# Nanobody variants against TsaE

The target is the tRNA threonylcarbamoyladenosine biosynthesis protein TsaE from Desulfurellales.

Target sequence: MIYNIKTLSQTKKIAQEFAQIIKNKNQAIIFLKGDLGSGKTTFVRFVLHYLGIKDFKGSPSFTIAHEYYTKEKKVIHMDLYRIQTKEELLNAGIFEYFDQVAIFFIEWPNLLEIKPDIVIEFNSTIKQRSIGIDWATN

Starting nanobody (numbered sequentially, not by an antibody scheme): QLQLVESGGGLVQAGGSLRLSCTASGSASVMGWFRQGPGKEREFVAVIIKRRGITYYVDSVKGRFTISRDNAKNTLYLQMNSLKSEDTAVYYCAALLPGERGFWYWGKGTRVTVSS

Folding the sequences together gives this model.
Amino acid sequence: MIYNIKTLSQTKKIAQEFAQIIKNKNQAIIFLKGDLGSGKTTFVRFVLHYLGIKDFKGSPSFTIAHEYYTKEKKVIHMDLYRIQTKEELLNAGIFEYFDQVAIFFIEWPNLLEIKPDIVIEFNSTIKQRSIGIDWATN
Amino acid sequence: QLQLVESGGGLVQAGGSLRLSCTASGSASVMGWFRQGPGKEREFVAVIIKRRGITYYVDSVKGRFTISRDNAKNTLYLQMNSLKSEDTAVYYCAALLPGERGFWYWGKGTRVTVSS
């Protein structure tokens, strides 16, 4: 499914619909793909808001991950932009997060050779912006 | 204190196979294999995540090595096929416990020698 975006309100609407779908999941791995400034972190902020999380901490570019909790589930937001090797993934403790039951939002997942449940692609050009959502089936 | 005991190392001709085992004294969230070749730094070989069964390999062993675990026995395996002389190393079992962020427990190692 591809959504053409002209306004922030349209992004919020998509994030609200996405949040409703993931409310029914206790775990998922979600890859966020797109260039710097393409809207990945903003989308995460809106989704977390509609899940009832009001204390968004921004992108965890230095801390690697931020953890959030609703009454029902754990949400982990990762930003792997600064990780350049598989050994750096290991040393940053990334793999211990994946042993948890959580919804994972992962920005810059390039080095992760794991199968995501959902891939969200953010494209931004001078003339248009789009969000593509690809749902992996079981 | 988590304890890790490796076994299965030995001398093997190039092209041959070995299977390494590691028994853990308790449950670990992430387990893996590292190796240290002669005159080299210790390097990552493979890891496996308990809950999801996700595996990761260093590129040089992909397609030749298979990591697996038996959660009921707290035992980690490394099946090594198509061995090359460059695989000669001491192989270490390693584990991360839940909540012990970034702190690896290490076994004493088992030696693998691949002769040409």

Every structure and every effect on binding described here is a computed prediction, not a laboratory measurement.

1. If I had to sum up the predicted effect of I54A with Y56T in a word, it'd be neutral. The binder's Y56 lies against target F95, L112, E113 and I114 and hydrogen bonds to the backbone of L111, while threonine reaches only F95. Alanine at 54 still touches target I114. Elsewhere, binder L96 picks up target E96, and binder V30 loses F95. The contacts don't explain why giving up so much costs so little. The starting design stays the best so far.

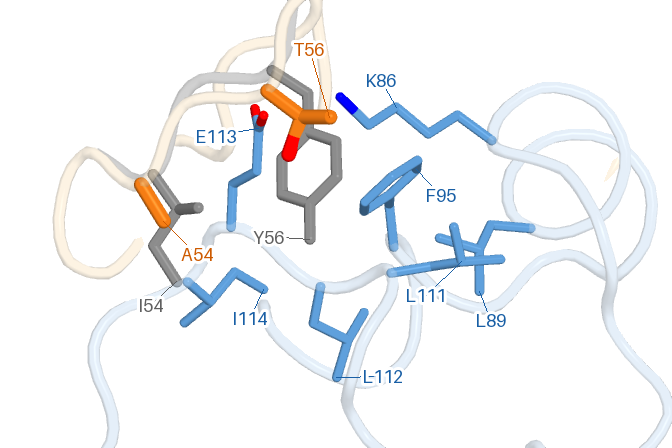
Y56T and I54A near target F95, L111, L112, E113 and I114, with old side chains in gray, new ones in orange and target residues in blue. In every panel, a dashed line is a polar contact in that particular model; some don't hold up in repeat predictions, and the text doesn't count them.

2. Where I49L and W104Q are made, predicted affinity is preserved. Leucine at 49 meets the same target residues as isoleucine (F95, F98 and D99), as you might expect from a hydrophobic side chain of equal size. Glutamine at 104 gives up the tryptophan's contact with target L90, which may be tolerable because binder F34 and F44 also cover that leucine. Neither substitution is carried forward.

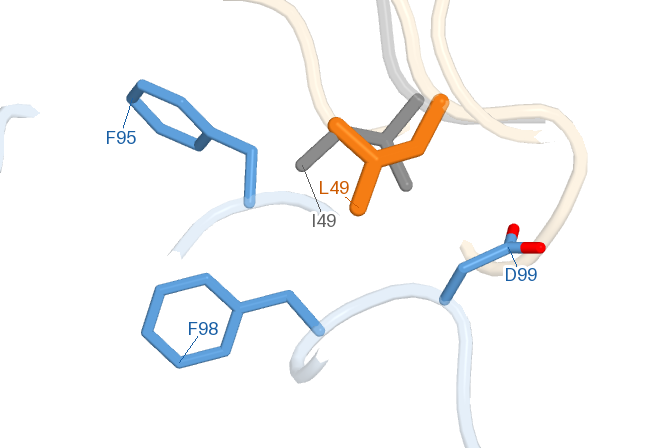
I49L beside target F95, F98 and D99.

3. The next design carries S29K and R52F, and it is predicted to bind more loosely than the best design so far. Beforehand, binder S29 rests on target D99 and binder R52 on target I29. Afterwards the nanobody can't be placed reliably, so there are no new contacts to read and no way to divide the blame. Both substitutions are dropped.

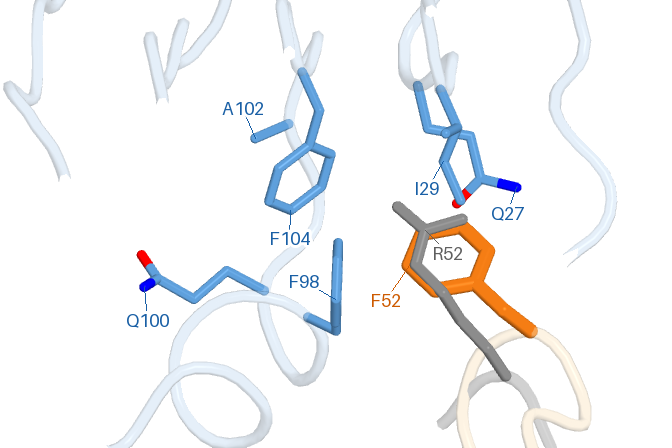
R52F with target Q27, I29, F98 and F104.

4. For R51Q with R52N, the computed verdict is a loss. Binder R51 hydrogen bonds to target Q27, makes a backbone hydrogen bond to D99, and lies along D99 and V101, while binder R52 touches target I29. With two shorter, neutral amides, no dependable binding mode emerges. Lost reach or lost positive charge could be responsible, and both arginines stay.

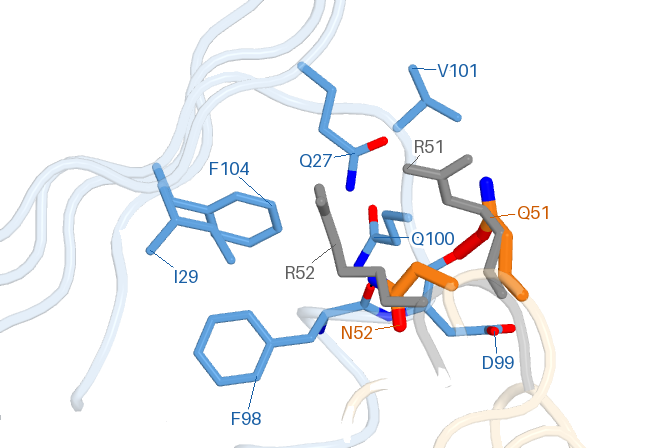
R51Q and R52N with target Q27, I29, D99 and V101.

5. In a word, the prediction for R52K is worse. Arginine leans on target I29, whereas the lysine design has no trustworthy placement and is set aside. Since this single substitution keeps the charge, I'd infer that position 52 needs more than a cation, perhaps arginine's length or its flat guanidinium group.

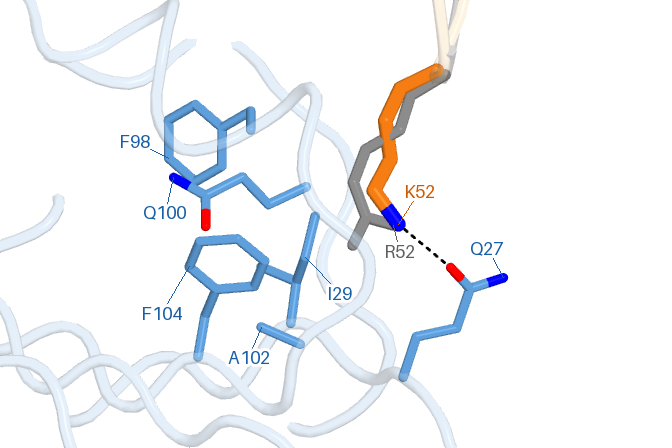
R52K with target Q27, I29, F98 and F104.

6. With L96I and F103K in place, modelled affinity climbs. Binder L96 only grazes target E96, while the branched isoleucine settles against it. Binder position 103 has no consistent target contact as either phenylalanine or lysine, though extra positive charge may suit a site containing target E96 and D99. Neither substitution is tested alone, so the pair shares the credit, and this becomes the best design so far.

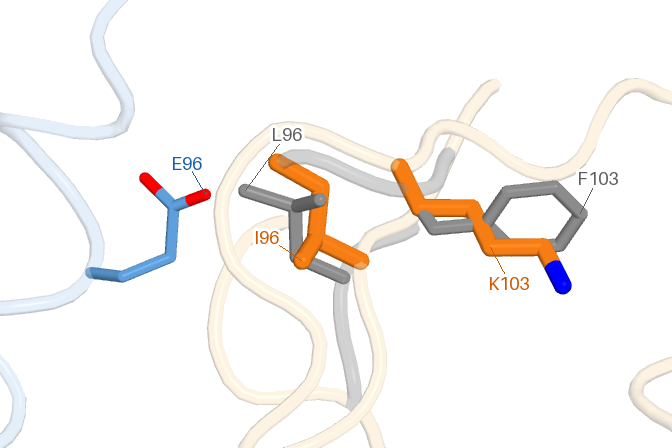
L96I and F103K with target E96.

7. Here R101K and G102Y are evaluated, and the result is a tighter predicted binder than the best design so far. Lysine at 101 keeps arginine's contacts with target E96 and Y97. Tyrosine at 102 trades glycine's backbone hydrogen bond to target E96 for one to the backbone of target A92, and it covers A92 and G93. Binder G99 now bonds to E96 through its own backbone, and binder S29 and Y56 gain hydrogen bonds to target D99 and the E113 backbone, respectively. Plausibly, the small alanine and glycine on the target leave room for a ring. Both substitutions are carried forward.

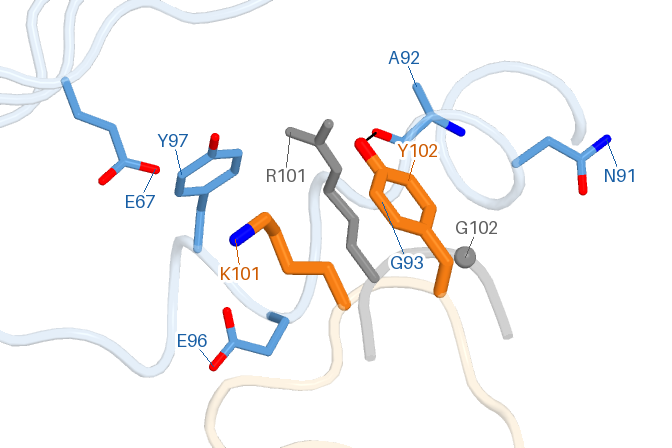
R101K and G102Y with target A92, G93, E96 and Y97.

8. On V30Y with R51Q, the predicted verdict is a heavy loss. Binder V30 sits against target F95 and E96, and binder R51 hydrogen bonds to target Q27 and D99. The altered nanobody finds no convincing position on the target. Tyrosine may crowd the space that valine fills, and R51Q has now appeared in two losing designs, although never alone. Neither is kept.

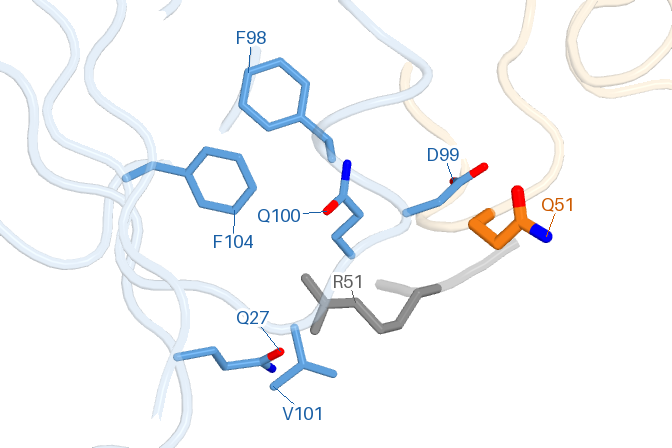
R51Q with target Q27, D99, Q100 and V101.

9. If I had to sum up the prediction for I49W, it'd be far worse. Binder I49 fits against target F95, F98 and D99, and with tryptophan the modelled complex is too uncertain to interpret. Given that leucine is tolerated in design 2, the likely problem is an indole too bulky for this spot on the helix. The substitution is dropped.

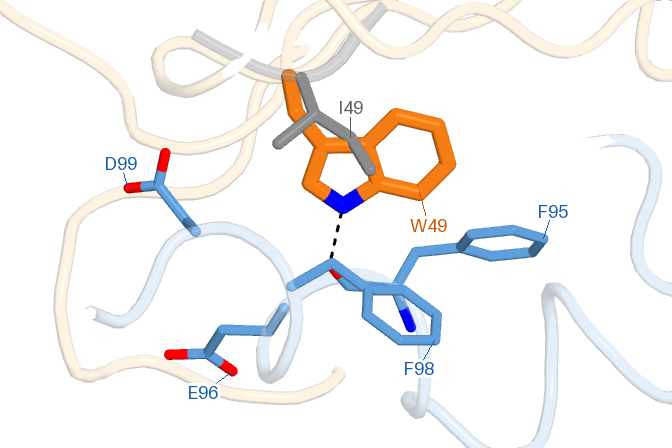
I49W beside target F95, E96, F98 and D99.

10. Where S29R and L97Q are made, predicted affinity falls sharply. Binder S29 touches and hydrogen bonds to target D99, while binder L97 just brushes target E96. An arginine near an aspartate sounds attractive, but no reliable complex results. Together with S29K in design 3, this suggests that long cations fit poorly at 29, though a second substitution clouds both cases. The best design so far is unchanged.

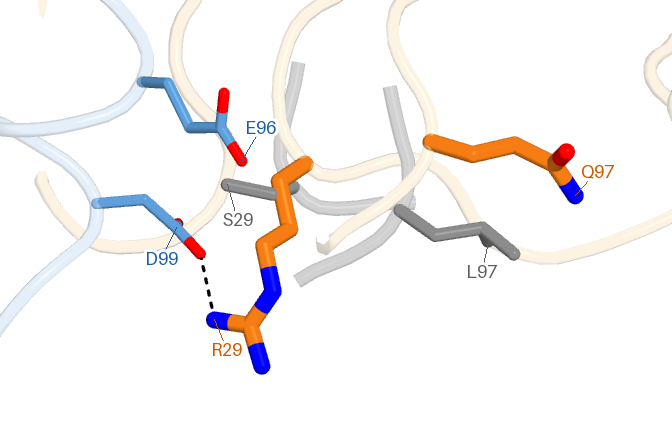
S29R and L97Q with target E96 and D99.

11. This design tests K101Y and Y102L, and it is expected to bind more loosely than the best design so far. Tyrosine at 101 still contacts target E96 and Y97 but offers the glutamate no positive charge. Leucine at 102 keeps target G93 and makes a backbone hydrogen bond to E96, yet it loses both the packing and the hydrogen bond at A92. The bond from binder S29 to target D99 also goes. Either substitution could account for the decline, and neither is retained.

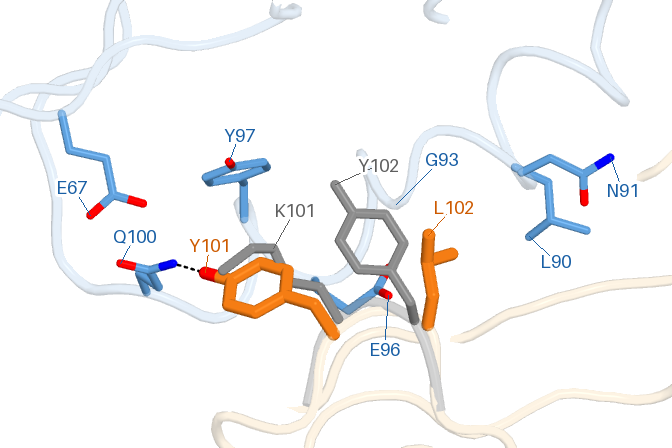
K101Y and Y102L with target G93, E96 and Y97.

12. For K50R with K101R, the computed verdict is a gain. Binder K50 hardly reaches target D99, whereas arginine lies against it and forms a salt bridge. Back at 101, arginine forms salt bridges with target E67 and E96 and contacts G93 and Y97, although binder Y102 loses its hydrogen bond to target A92. Net charge is unchanged, so the benefit probably comes from guanidinium groups reaching and pairing with carboxylates more readily. This is now the best design so far.

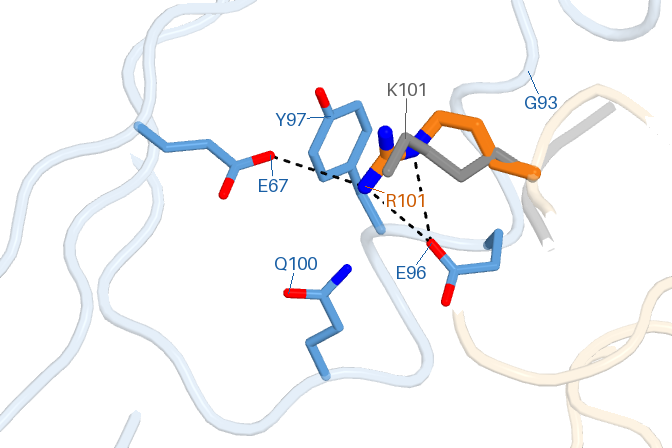
K101R with target E67, G93, E96 and Y97.

13. My short summary of the prediction for V47P with Y56A is far worse. Binder Y56 spans target K86, L89, F95, L112 and E113 and hydrogen bonds to the backbones of L111 and E113, while alanine keeps only F95. Proline at 47 retains valine's contact with target F95 and adds L90, but it may distort the nanobody's framework strand. Because design 1 loses the same tyrosine without penalty, I wouldn't pin this on the missing ring alone. Both substitutions are discarded.

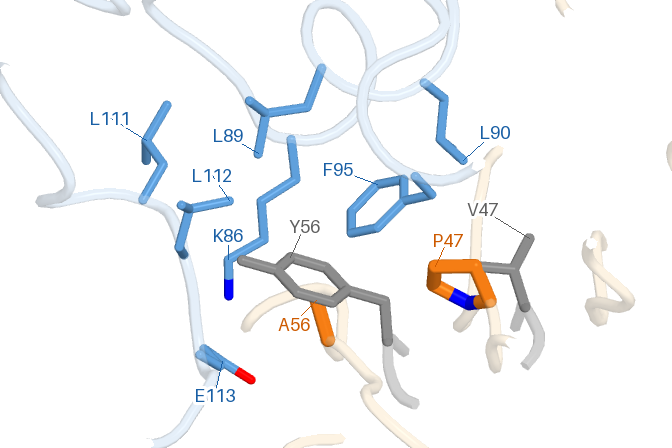
Y56A and V47P with target K86, L89, L90, F95, L111, L112 and E113.

14. With I49T, modelled affinity rises. Threonine keeps target F95 and D99 but no longer reaches F98. Nearby, binder R50 gains a backbone hydrogen bond to D99, binder R51 gains a bond to the backbone of target Q100, and binder I54 meets F95. Some contacts with D99 are lost, including the hydrogen bond from binder S29. My reading is that a smaller, more polar side chain lets the adjoining loop seat better. I49T joins the best design so far.

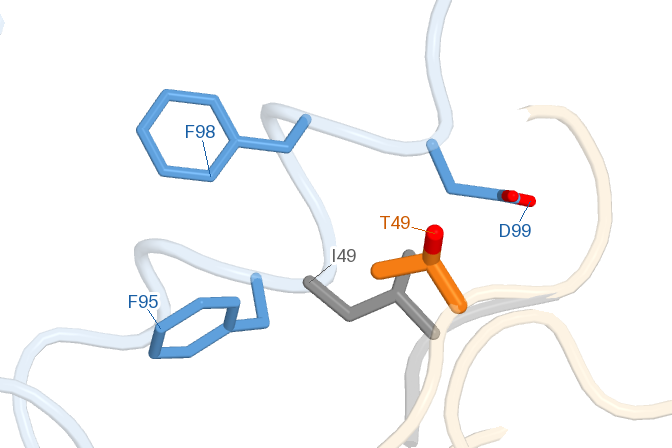
I49T beside target F95, F98 and D99.

15. Now R51Y and R101Y are evaluated, giving a far looser predicted binder than the best design so far. Tyrosine at 51 keeps a backbone hydrogen bond to target D99 but loses arginine's bonds to Q27 and to the backbones of D99 and Q100. Tyrosine at 101 touches only target E96, with no salt bridge. New contacts from binder R52 and Y102 don't make up the difference. The rings seem unable to replace arginine's charge and multiple hydrogen bond donors, so neither is kept.

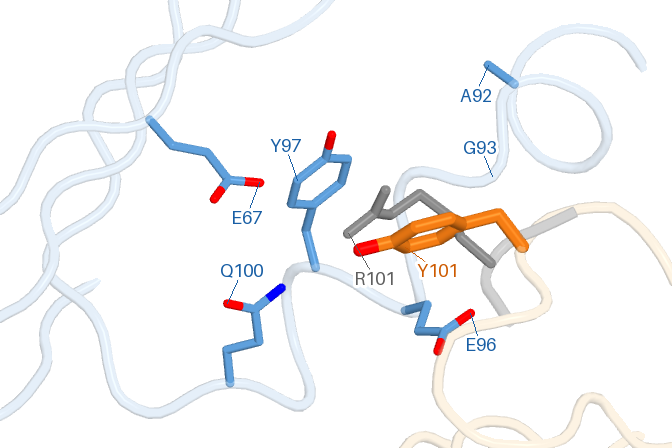
R101Y with target E67, G93, E96 and Y97.

16. On L97I with R101N, the predicted verdict is a loss. Binder position 97 only skims target E96 either way. Asparagine at 101 has no stable target contact, giving up the salt bridge to target E96 and the packing on G93, E96 and Y97. The salt bridge from binder R50 to target D99 disappears too. The contacts point toward the short, neutral asparagine, though it isn't tested alone, and both substitutions are dropped.

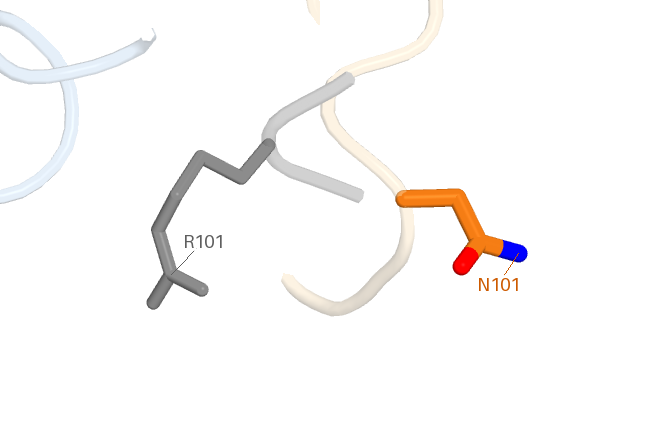
R101N, with the old binder laid onto the new pose and no target residue close enough to be drawn.

The best overall is design 14, which differs from the start by I49T, K50R, L96I, G102Y and F103K. It is predicted to bind far better than the starting nanobody, and its interface is modelled with confidence.

Final sequence: QLQLVESGGGLVQAGGSLRLSCTASGSASVMGWFRQGPGKEREFVAVITRRRGITYYVDSVKGRFTISRDNAKNTLYLQMNSLKSEDTAVYYCAAILPGERYKWYWGKGTRVTVSS

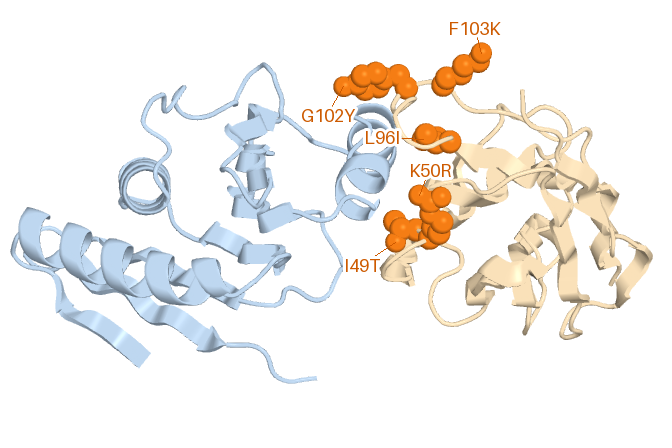
The whole final complex, with the target in pale blue, the binder in pale orange and the side chains that differ from the start as orange spheres.

So what does this target want? The predictions favor hydrophobic cover over target L90 and F95, supplied by binder V30, F34, F44, V47, I54 and Y56. At binder position 49, beside F95, they favor a compact side chain: threonine does best, and leucine appears comparable to isoleucine. Binder W104 looks replaceable.

Around that patch, the predictions favor arginines. In the final complex, binder R50 pairs with target D99, binder R52 with target D117 and binder R101 with target E96, while binder R51 hydrogen bonds to target Q27 and the backbone of D99 and Q100. The favored designs also have a small serine at 29 by target D99, isoleucine at 96 against target E96, tyrosine at 102 over target A92, and lysine at 103, though the evidence for each comes from paired substitutions.

The clearest things to avoid, each predicted to weaken binding on its own, are tryptophan at 49 and lysine at 52. Paired substitutions also argue against neutral residues at 51, 52 or 101, long cations at 29, a bulky ring at 30, and proline at 47 combined with alanine at 56.